Mutating an antibody against a bacterial monooxygenase

The target is a bacterial antibiotic biosynthesis monooxygenase: MITRVVKLTIDSHHVEEFIKTFESKQKDIAKFAGCQKVELLYDVACPNILYTISHWDTEDHLQDYRDSGFFEDTWTTVKKLFAGKPEAWSLKQVEA

The starting antibody Fv, numbered sequentially along each chain: VH: DVQLQESGPSLVKPSQTLSLTCSVTGDSISRASRSWIRKFPGNRLEYMGYVRRSGTAYYNPSLKSRISITRDTSKNQYYLDLNSVTTEDTATYYCANETLEYWGQGTLVTVSA VL: DIVLTQSPATLSVTPGNSVSLSCRASQSIRVNLHWYQQKSHESPRLLIKYADELVSGIPSRFRGRGRGTRFRLSINSVETEDFGMYFCQQSHSRLLTFGGGTKLEIK

Modelled complex:
């Protein structure tokens, strides 16, 4: 299980547009093989900072999504709304 | 308009390598994954695998020791190599885009002594 | 592997009547089920994606429904051009799999 976290700094004048755009894509991301969940969150202190959290069965599943034409098209659409450089992490739960 | 076209030999001898080319027009193969599928006599379809736009591939586990899918982005072509063929590999071979919405016309490959 | 079982294997119908084709998955595939038509000597043609989304250019007499393990393709008022093979295909796993097909033929 891979947890993918992406931090996005959105132009504060375009936050509503970004959320609307992401929500229209979110269910399609969830249809990718190995995708278990997709969430969009915002930073309470800085609401123009948003996080996407997605869960993938394996790194290969995440790579298939990130290498897809769907991802390329989505990224091209939403990057127009950024006010800063995106950051991302691919994480595993520490085993108990 | 997106078009895909398979090319290669129609007859291959047992134990040889089956090699096919998919030529793509109207779209760049560097933008998304590219697939190969085959249809056996009797209408059974089998997904063979894909090459990612990164150049790495995924293969059907039943074919993994024999299959290679590669690409040449400068020619906008991608390729199927299937090693050590038997008569059971006789099928119509199709190339297709990532979502399997666009398919080539298909090419029948017969494996016979 | 996710096995898709299509029934019936052959369906005979008089043009103008309606039919329903079945596809059952060996495990839940959510809505990741797609329908294809294939006529003799032609490539597969995508009709329905993600269980119920009609592909652009496909006649509205085609309708898909289902989720989980049970899916159906309906054709209202079958036309002579609709005869041929119909396949379901799943994209829930990386290894895509196809059903064995239903032959739609004239009665």
């Amino acid at each position: 299980m891979i947890t993918r976290v992406v931090k996005l700094t959105i132009d504060s004048h375009h936050v509503e547009e970004f959320i609307k755009t992401f929500e229209s894509k979110q269910k399609d991301i969830a249809k990718f093989a190995g995708c278990q969940k997709v969430e969009l969150l915002y930073d309470v202190a800085c609401p123009n900072i948003l996080y996407t959290i997605s869960h993938w069965d394996t790194e290969d599943h995440l790579q298939d999504y990130r290498d897809s034409g769907f991802f390329e098209d989505t990224w091209t659409t939403v990057k127009k709304l950024f006010a800063g450089k995106p950051e991302a992490w691919s994480l595993k739960q520490v085993e108990a | 308009d997106v078009q895909l076209q398979e090319s290669g030999p129609s007859l291959v001898k047992p134990s040889q390598t089956l090699s096919l080319t998919c030529s793509v027009t109207g779209d760049s193969i560097s933008r998304a994954s590219r697939s190969w599928i085959r249809k056996f006599p009797g209408n059974r379809l089998e997904y063979m695998g894909y090459v990612r736009r990164s150049g790495t591939a995924y293969y059907n586990p039943s074919l993994k020791s024999r299959i290679s899918i590669t690409r040449d982005t400068s020619k906008n072509q991608y390729y199927l190599d299937l090693n050590s063929v038997t008569t059971e590999d006789t099928a119509t071979y199709y190339c297709a885009n990532e979502t399997l919405e666009y398919w080539g016309q298909g090419t029948l490959v017969t494996v016979s002594a | 592997d996710i096995v898709l079982t299509q029934s019936p294997a052959t369906l005979s119908v008089t043009p103008g009547n309606s039919v329903s084709l079945s596809c059952r998955a060996s495990q839940s595939i959510r809505v990741n089920l797609h329908w294809y038509q294939q006529k003799s000597h032609e490539s597969p043609r995508l009709l329905i994606k993600y269980a119920d989304e009609l592909v652009s250019g496909i006649p509205s007499r085609f309708r898909g429904r289902g989720r989980g393990t049970r899916f159906r393709l309906s054709i209202n008022s079958v036309e002579t051009e609709d005869f041929g093979m119909y396949f379901c295909q799943q994209s829930h796993s990386r290894l895509l799999t196809f059903g064995g097909g239903t032959k739609l033929e004239i009665k």

All structures, and all verdicts on whether a mutation strengthens, weakens or preserves binding, are computed rather than measured.

The first candidate combines heavy-chain R31→Y with light-chain V31→F/R94→Y. Heavy-chain R31 forms a salt bridge with target D73, light-chain V31 grazes target K31, and light-chain R94 lies against target D60 and H61, pairing its charge with D60. Predicted affinity is much lower, and no reliable pose emerges. Losing two salt bridges while adding three bulky rings is a plausible cause.

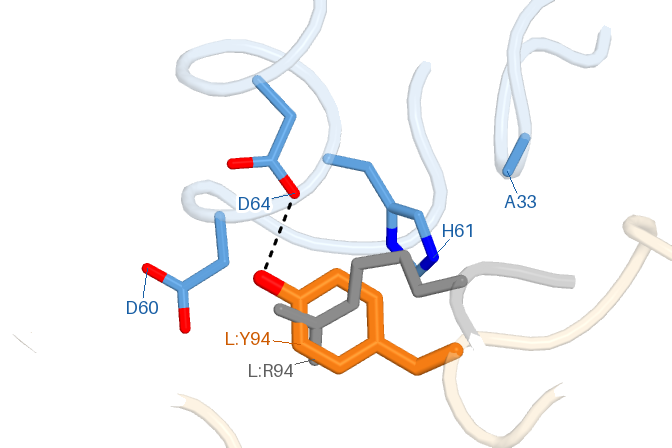
Light-chain R94→Y near target D60 and H61, with the old side chain gray, the new one orange and target residues blue. Throughout, dashed lines are the polar contacts of just the one model drawn; the text counts only contacts that most of the models share.

Next comes heavy-chain A32→L/S54→G with light-chain S91→E. A32 brushes target D67 and G69, S54 hydrogen-bonds to D67, and S91 skims target K31 and A33. The result is lower predicted affinity. L32 rests on G69 and E91 adds little, while G54 and heavy-chain R53 both lose hydrogen bonds to D67, which may outweigh the added packing.

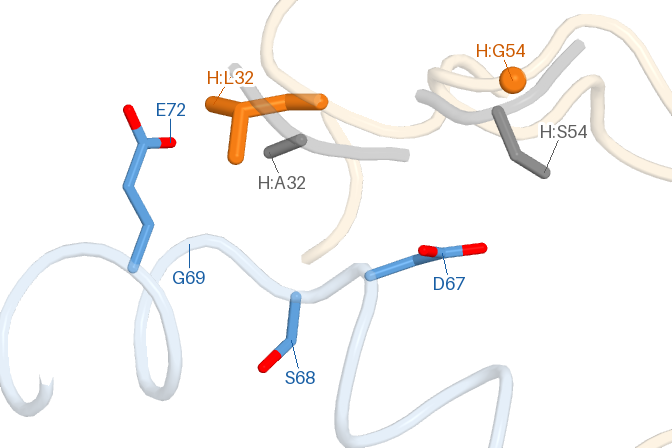
Heavy-chain A32→L/S54→G beside target D67, G69 and E72.

Light-chain Y50→R replaces a ring that lies against target K31. Predicted affinity falls sharply, and the complex cannot be modelled with confidence. Arginine probably brings an unwelcome positive charge up to the lysine.

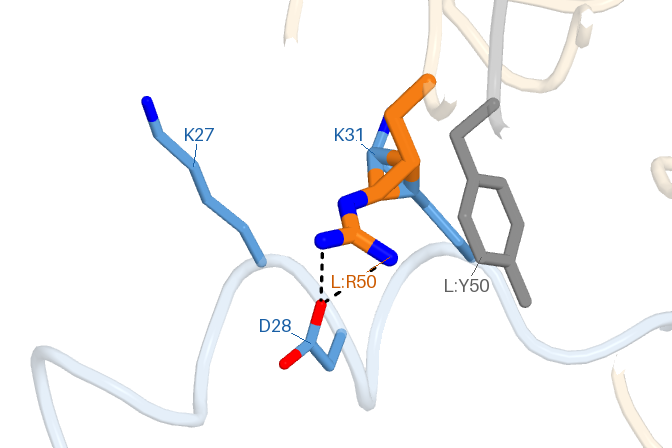
Light-chain Y50→R near target K27, D28 and K31.

Heavy-chain Y50→K changes a residue that both presses on target D64 and hydrogen-bonds to it. Predicted affinity is higher, making this the best design so far. K50 only grazes D64, though heavy-chain R53 gains packing against target E72. The direct contacts hardly explain the gain, but a positive charge may suit this acidic helix even without close pairing.

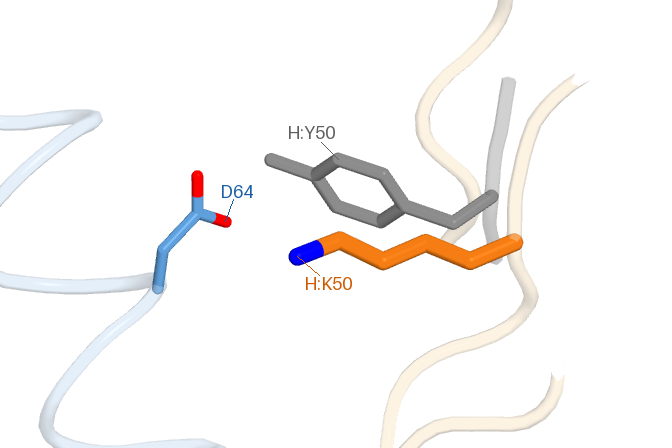
Heavy-chain Y50→K beside target D64.

With that lysine kept, heavy-chain R31→K/A32→S/S54→D alters the salt bridge to target D73, a light touch on G69 and a hydrogen bond to D67, respectively. This candidate has lower predicted affinity. K31 and S32 merely brush G69, and D54 makes a backbone hydrogen bond to D67 but sets two negative charges close together. Light-chain R30 and N32 also lose hydrogen bonds to the target backbone, so repulsion is only one possible cause.

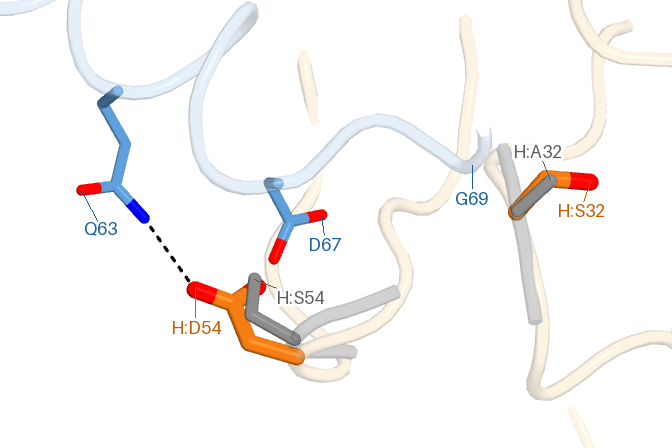
Heavy-chain A32→S/S54→D near target Q63, D67 and G69.

Another candidate joins heavy-chain R31→K/S33→P to light-chain S91→G. R31 pairs with target D73, while the serines make faint contact with target D67 and A33, respectively. Predicted affinity comes out lower. The new residues touch the target only lightly, and both the D73 bridge and heavy-chain S54's hydrogen bond to D67 disappear, apparently without compensation.

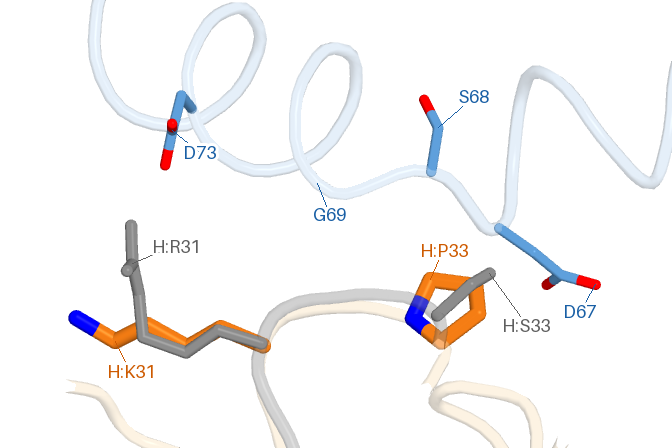
Heavy-chain R31→K/S33→P near target D67, S68, G69 and D73.

Heavy-chain R31→Y/A32→N/S54→L again changes the residues that bridge to target D73, skim G69 and hydrogen-bond to D67. Predicted affinity is far lower, with no dependable pose. Tyrosine and leucine may be poor partners for these acidic residues, though no single mutation can be blamed.

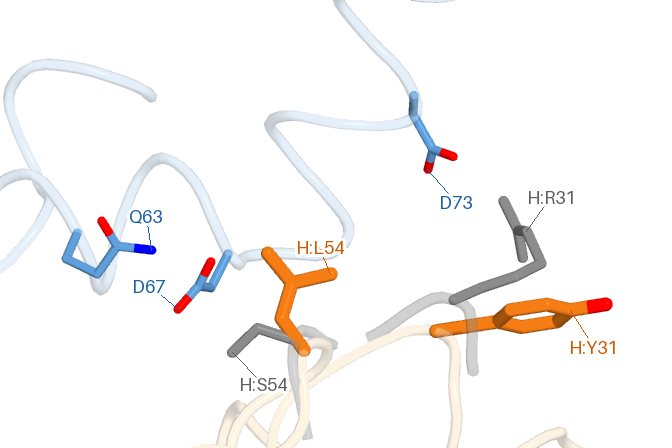
Heavy-chain R31→Y/S54→L near target Q63, D67 and D73.

Heavy-chain S33→P is then combined with light-chain S91→G/H92→Y. All three original contacts are faint: S33 with target D67, S91 with target A33, and H92 with A33 and G34. Predicted affinity is higher, and this becomes the best design so far. Y92 hydrogen-bonds to target D57, lies against H61 and makes a backbone hydrogen bond with it. P33 settles on D67, while G91 still just brushes A33. Heavy-chain R52 shifts its salt bridge from target D64 to D67, heavy-chain S54 lets go of D67, and light-chain N32 closes onto A33. Tyrosine's reach and hydroxyl offer a likely explanation, but the three mutations share the credit.

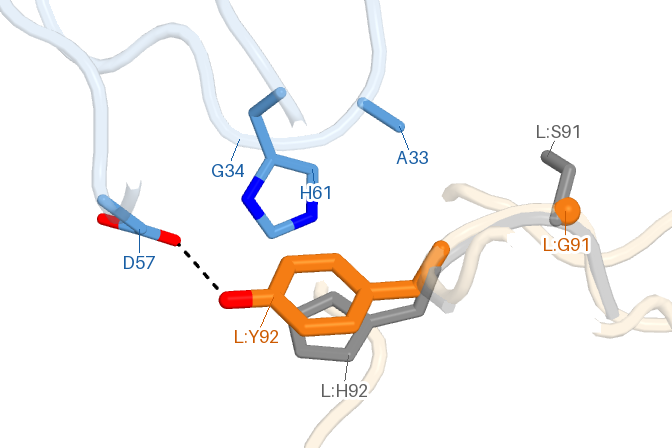
Light-chain S91→G/H92→Y near target A33, G34, D57 and H61, with the old binder laid onto the new pose.

Building on that design, heavy-chain K50→R joins light-chain Y50→L/Y92→W. K50 grazes target D64, Y50 lies on target K31, and Y92 holds D57 and H61. A large drop in predicted affinity follows. R50 forms a salt bridge with D64, but L50 scarcely reaches K31, and W92 contacts target A33, G34 and H61 without bonding to D57. The new bridge seems unable to offset those losses.

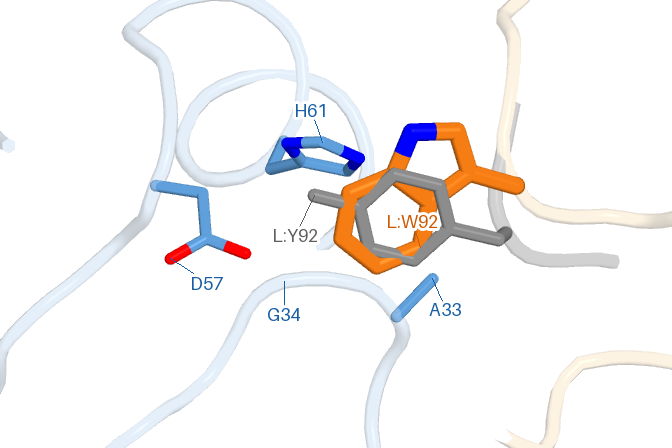
Light-chain Y92→W near target A33, G34, D57 and H61.

Heavy-chain P33→S/K50→Y with light-chain Y92→H restores three starting residues, replacing those that contact target D67, D64 and the D57 and H61 pair. Predicted affinity is much lower, and the pose becomes uncertain. Of the mutations carried forward only light-chain G91 remains, and it appears insufficient alone.

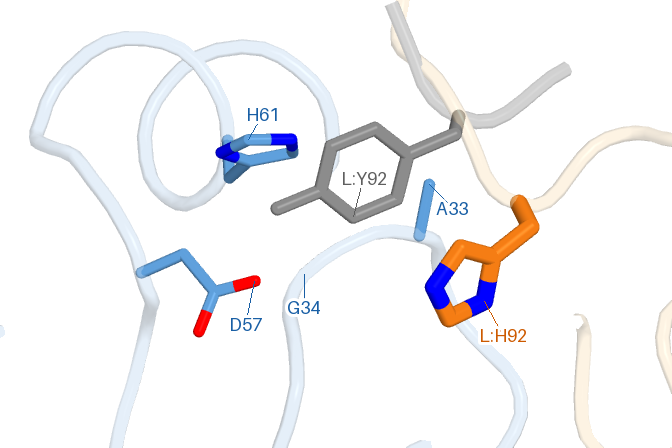
Light-chain Y92→H near target A33, G34, D57 and H61.

The next candidate carries heavy-chain P33→V and light-chain N32→Y/Y50→T, whose old residues rest on target D67, A33 and K31, respectively. Predicted affinity drops steeply. Y32 lies against target F32 and A33 and hydrogen-bonds to the backbone of F32 and G34, but V33 and T50 make no lasting contact. Heavy-chain R31 also loses target D73, and R53 loses D67. A local gain seems to come at the expense of the wider fit.

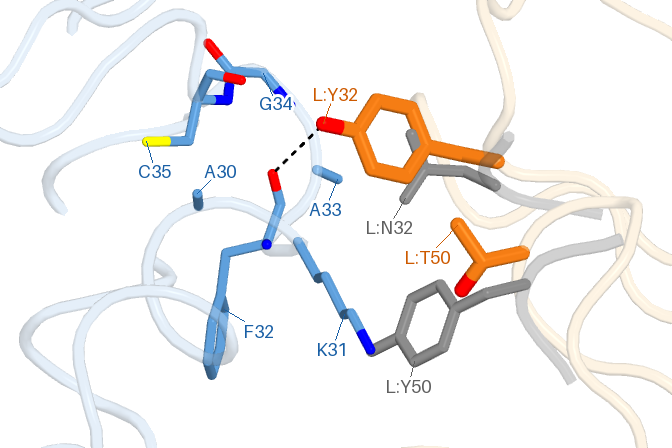
Light-chain N32→Y/Y50→T beside the target stretch from A30 to C35.

Heavy-chain E98→L is tried with light-chain E53→M/Y92→A. E98 sits against target S68 and hydrogen-bonds to the G69 backbone, E53 forms a salt bridge with target K31, and Y92 engages D57 and H61. Predicted affinity is far lower, and no trustworthy pose is found. Nonpolar side chains cannot reproduce these polar bonds, so all three mutations may contribute.

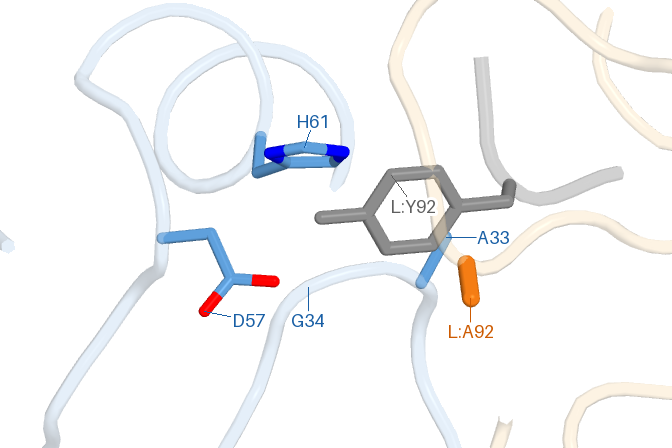
Light-chain Y92→A near target A33, G34, D57 and H61.

Light-chain V55→E concerns a residue with no consistent target contact. Predicted affinity is essentially unchanged, and valine stays. The glutamate finds no partner either, presumably because it is too far away.

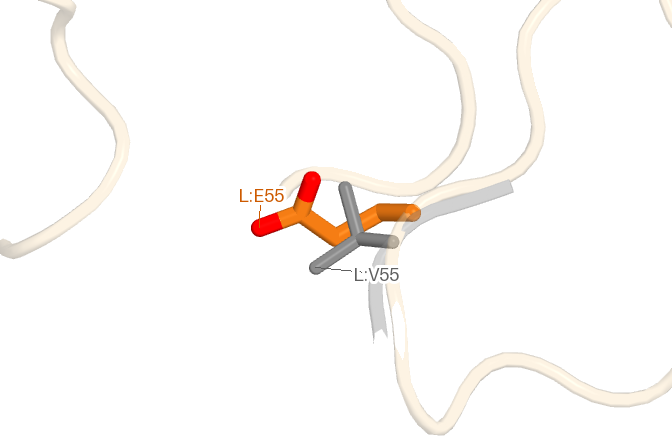
Light-chain V55→E, with no target residue close enough to draw.

Light-chain Y92→W now appears alone, replacing the tyrosine bonded to target D57 and H61. Predicted affinity is much lower. W92 lies on target A33 and G34 instead, and light-chain N32 loses its packing on A33. Aromatic bulk is evidently not enough: tyrosine's shape and hydroxyl seem to matter.

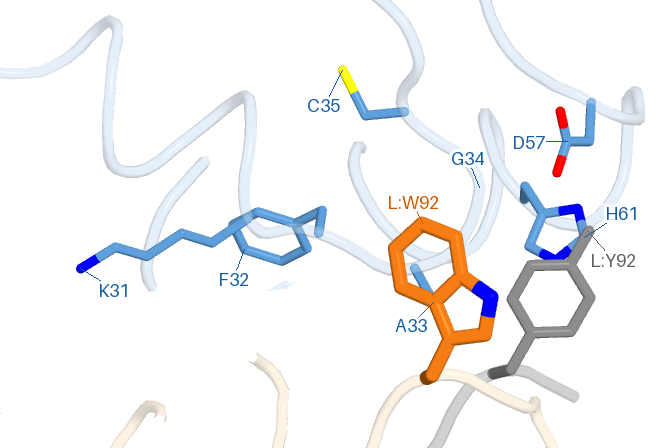
Light-chain Y92→W near target K31 to C35, D57 and H61.

Heavy-chain R31→K/S54→D is paired with light-chain Y50→L. R31 bridges to target D73, S54 has no regular contact by now, and Y50 rests on target K31. Predicted affinity is higher, so all three are kept. L50 maintains the packing on the target lysine, heavy-chain K31 only brushes target S68, G69 and E72, and D54 stays clear of the target. Light-chain R30 loses a hydrogen bond to the backbone of target C35. These contacts do not explain the gain. Each mutation appeared earlier in a candidate with lower predicted affinity, so context seems important: position 54, for example, no longer touches D67.

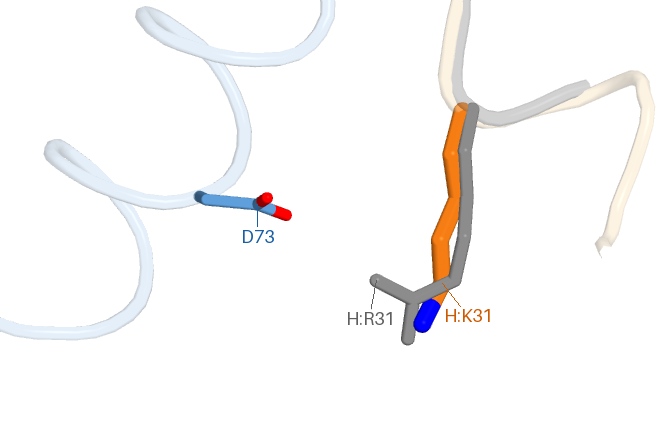
Heavy-chain R31→K near target D73.

That candidate is the best overall, with a confidently modelled interface and much higher predicted affinity than the start. It carries heavy-chain R31→K/S33→P/Y50→K/S54→D and light-chain Y50→L/S91→G/H92→Y.

Its sequence is: VH: DVQLQESGPSLVKPSQTLSLTCSVTGDSISKAPRSWIRKFPGNRLEYMGKVRRDGTAYYNPSLKSRISITRDTSKNQYYLDLNSVTTEDTATYYCANETLEYWGQGTLVTVSA VL: DIVLTQSPATLSVTPGNSVSLSCRASQSIRVNLHWYQQKSHESPRLLIKLADELVSGIPSRFRGRGRGTRFRLSINSVETEDFGMYFCQQGYSRLLTFGGGTKLEIK

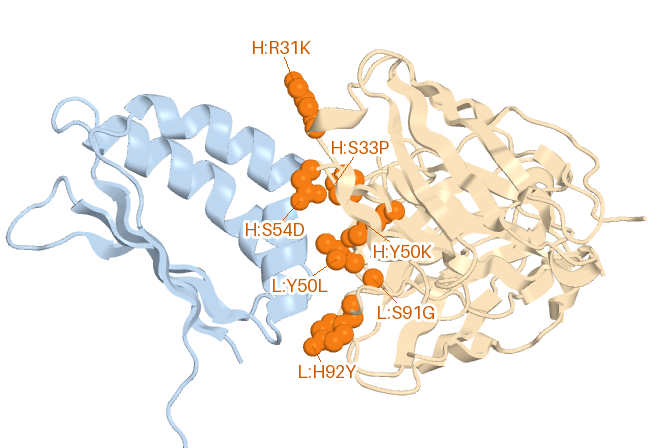
The final complex, with the target pale blue, the binder pale orange and side chains that differ from the start as orange spheres.

The predictions favor positive side chains facing the target's acidic surface. In the final model, heavy-chain K50, R52 and R53 pair with target D64, D67 and E72, respectively, while light-chain R30 pairs with D57 and R94 with D60 and D64. Heavy-chain P33 rests on D67, and E98 hydrogen-bonds to the G69 backbone. Most of these were never varied alone, so their individual worth is uncertain. The bridge to target D73 appears dispensable.

Light-chain position 92 favors tyrosine, which bonds to target D57 while lying on H61, and compact light-chain N32 fits against target A33. Target K31 is best met by an uncharged packing residue, leucine or tyrosine, at light-chain 50, alongside the negative charge of light-chain E53. The predictions argue most clearly against arginine at light-chain 50 and tryptophan at 92, and more tentatively against trading several polar contacts for hydrophobic ones at once.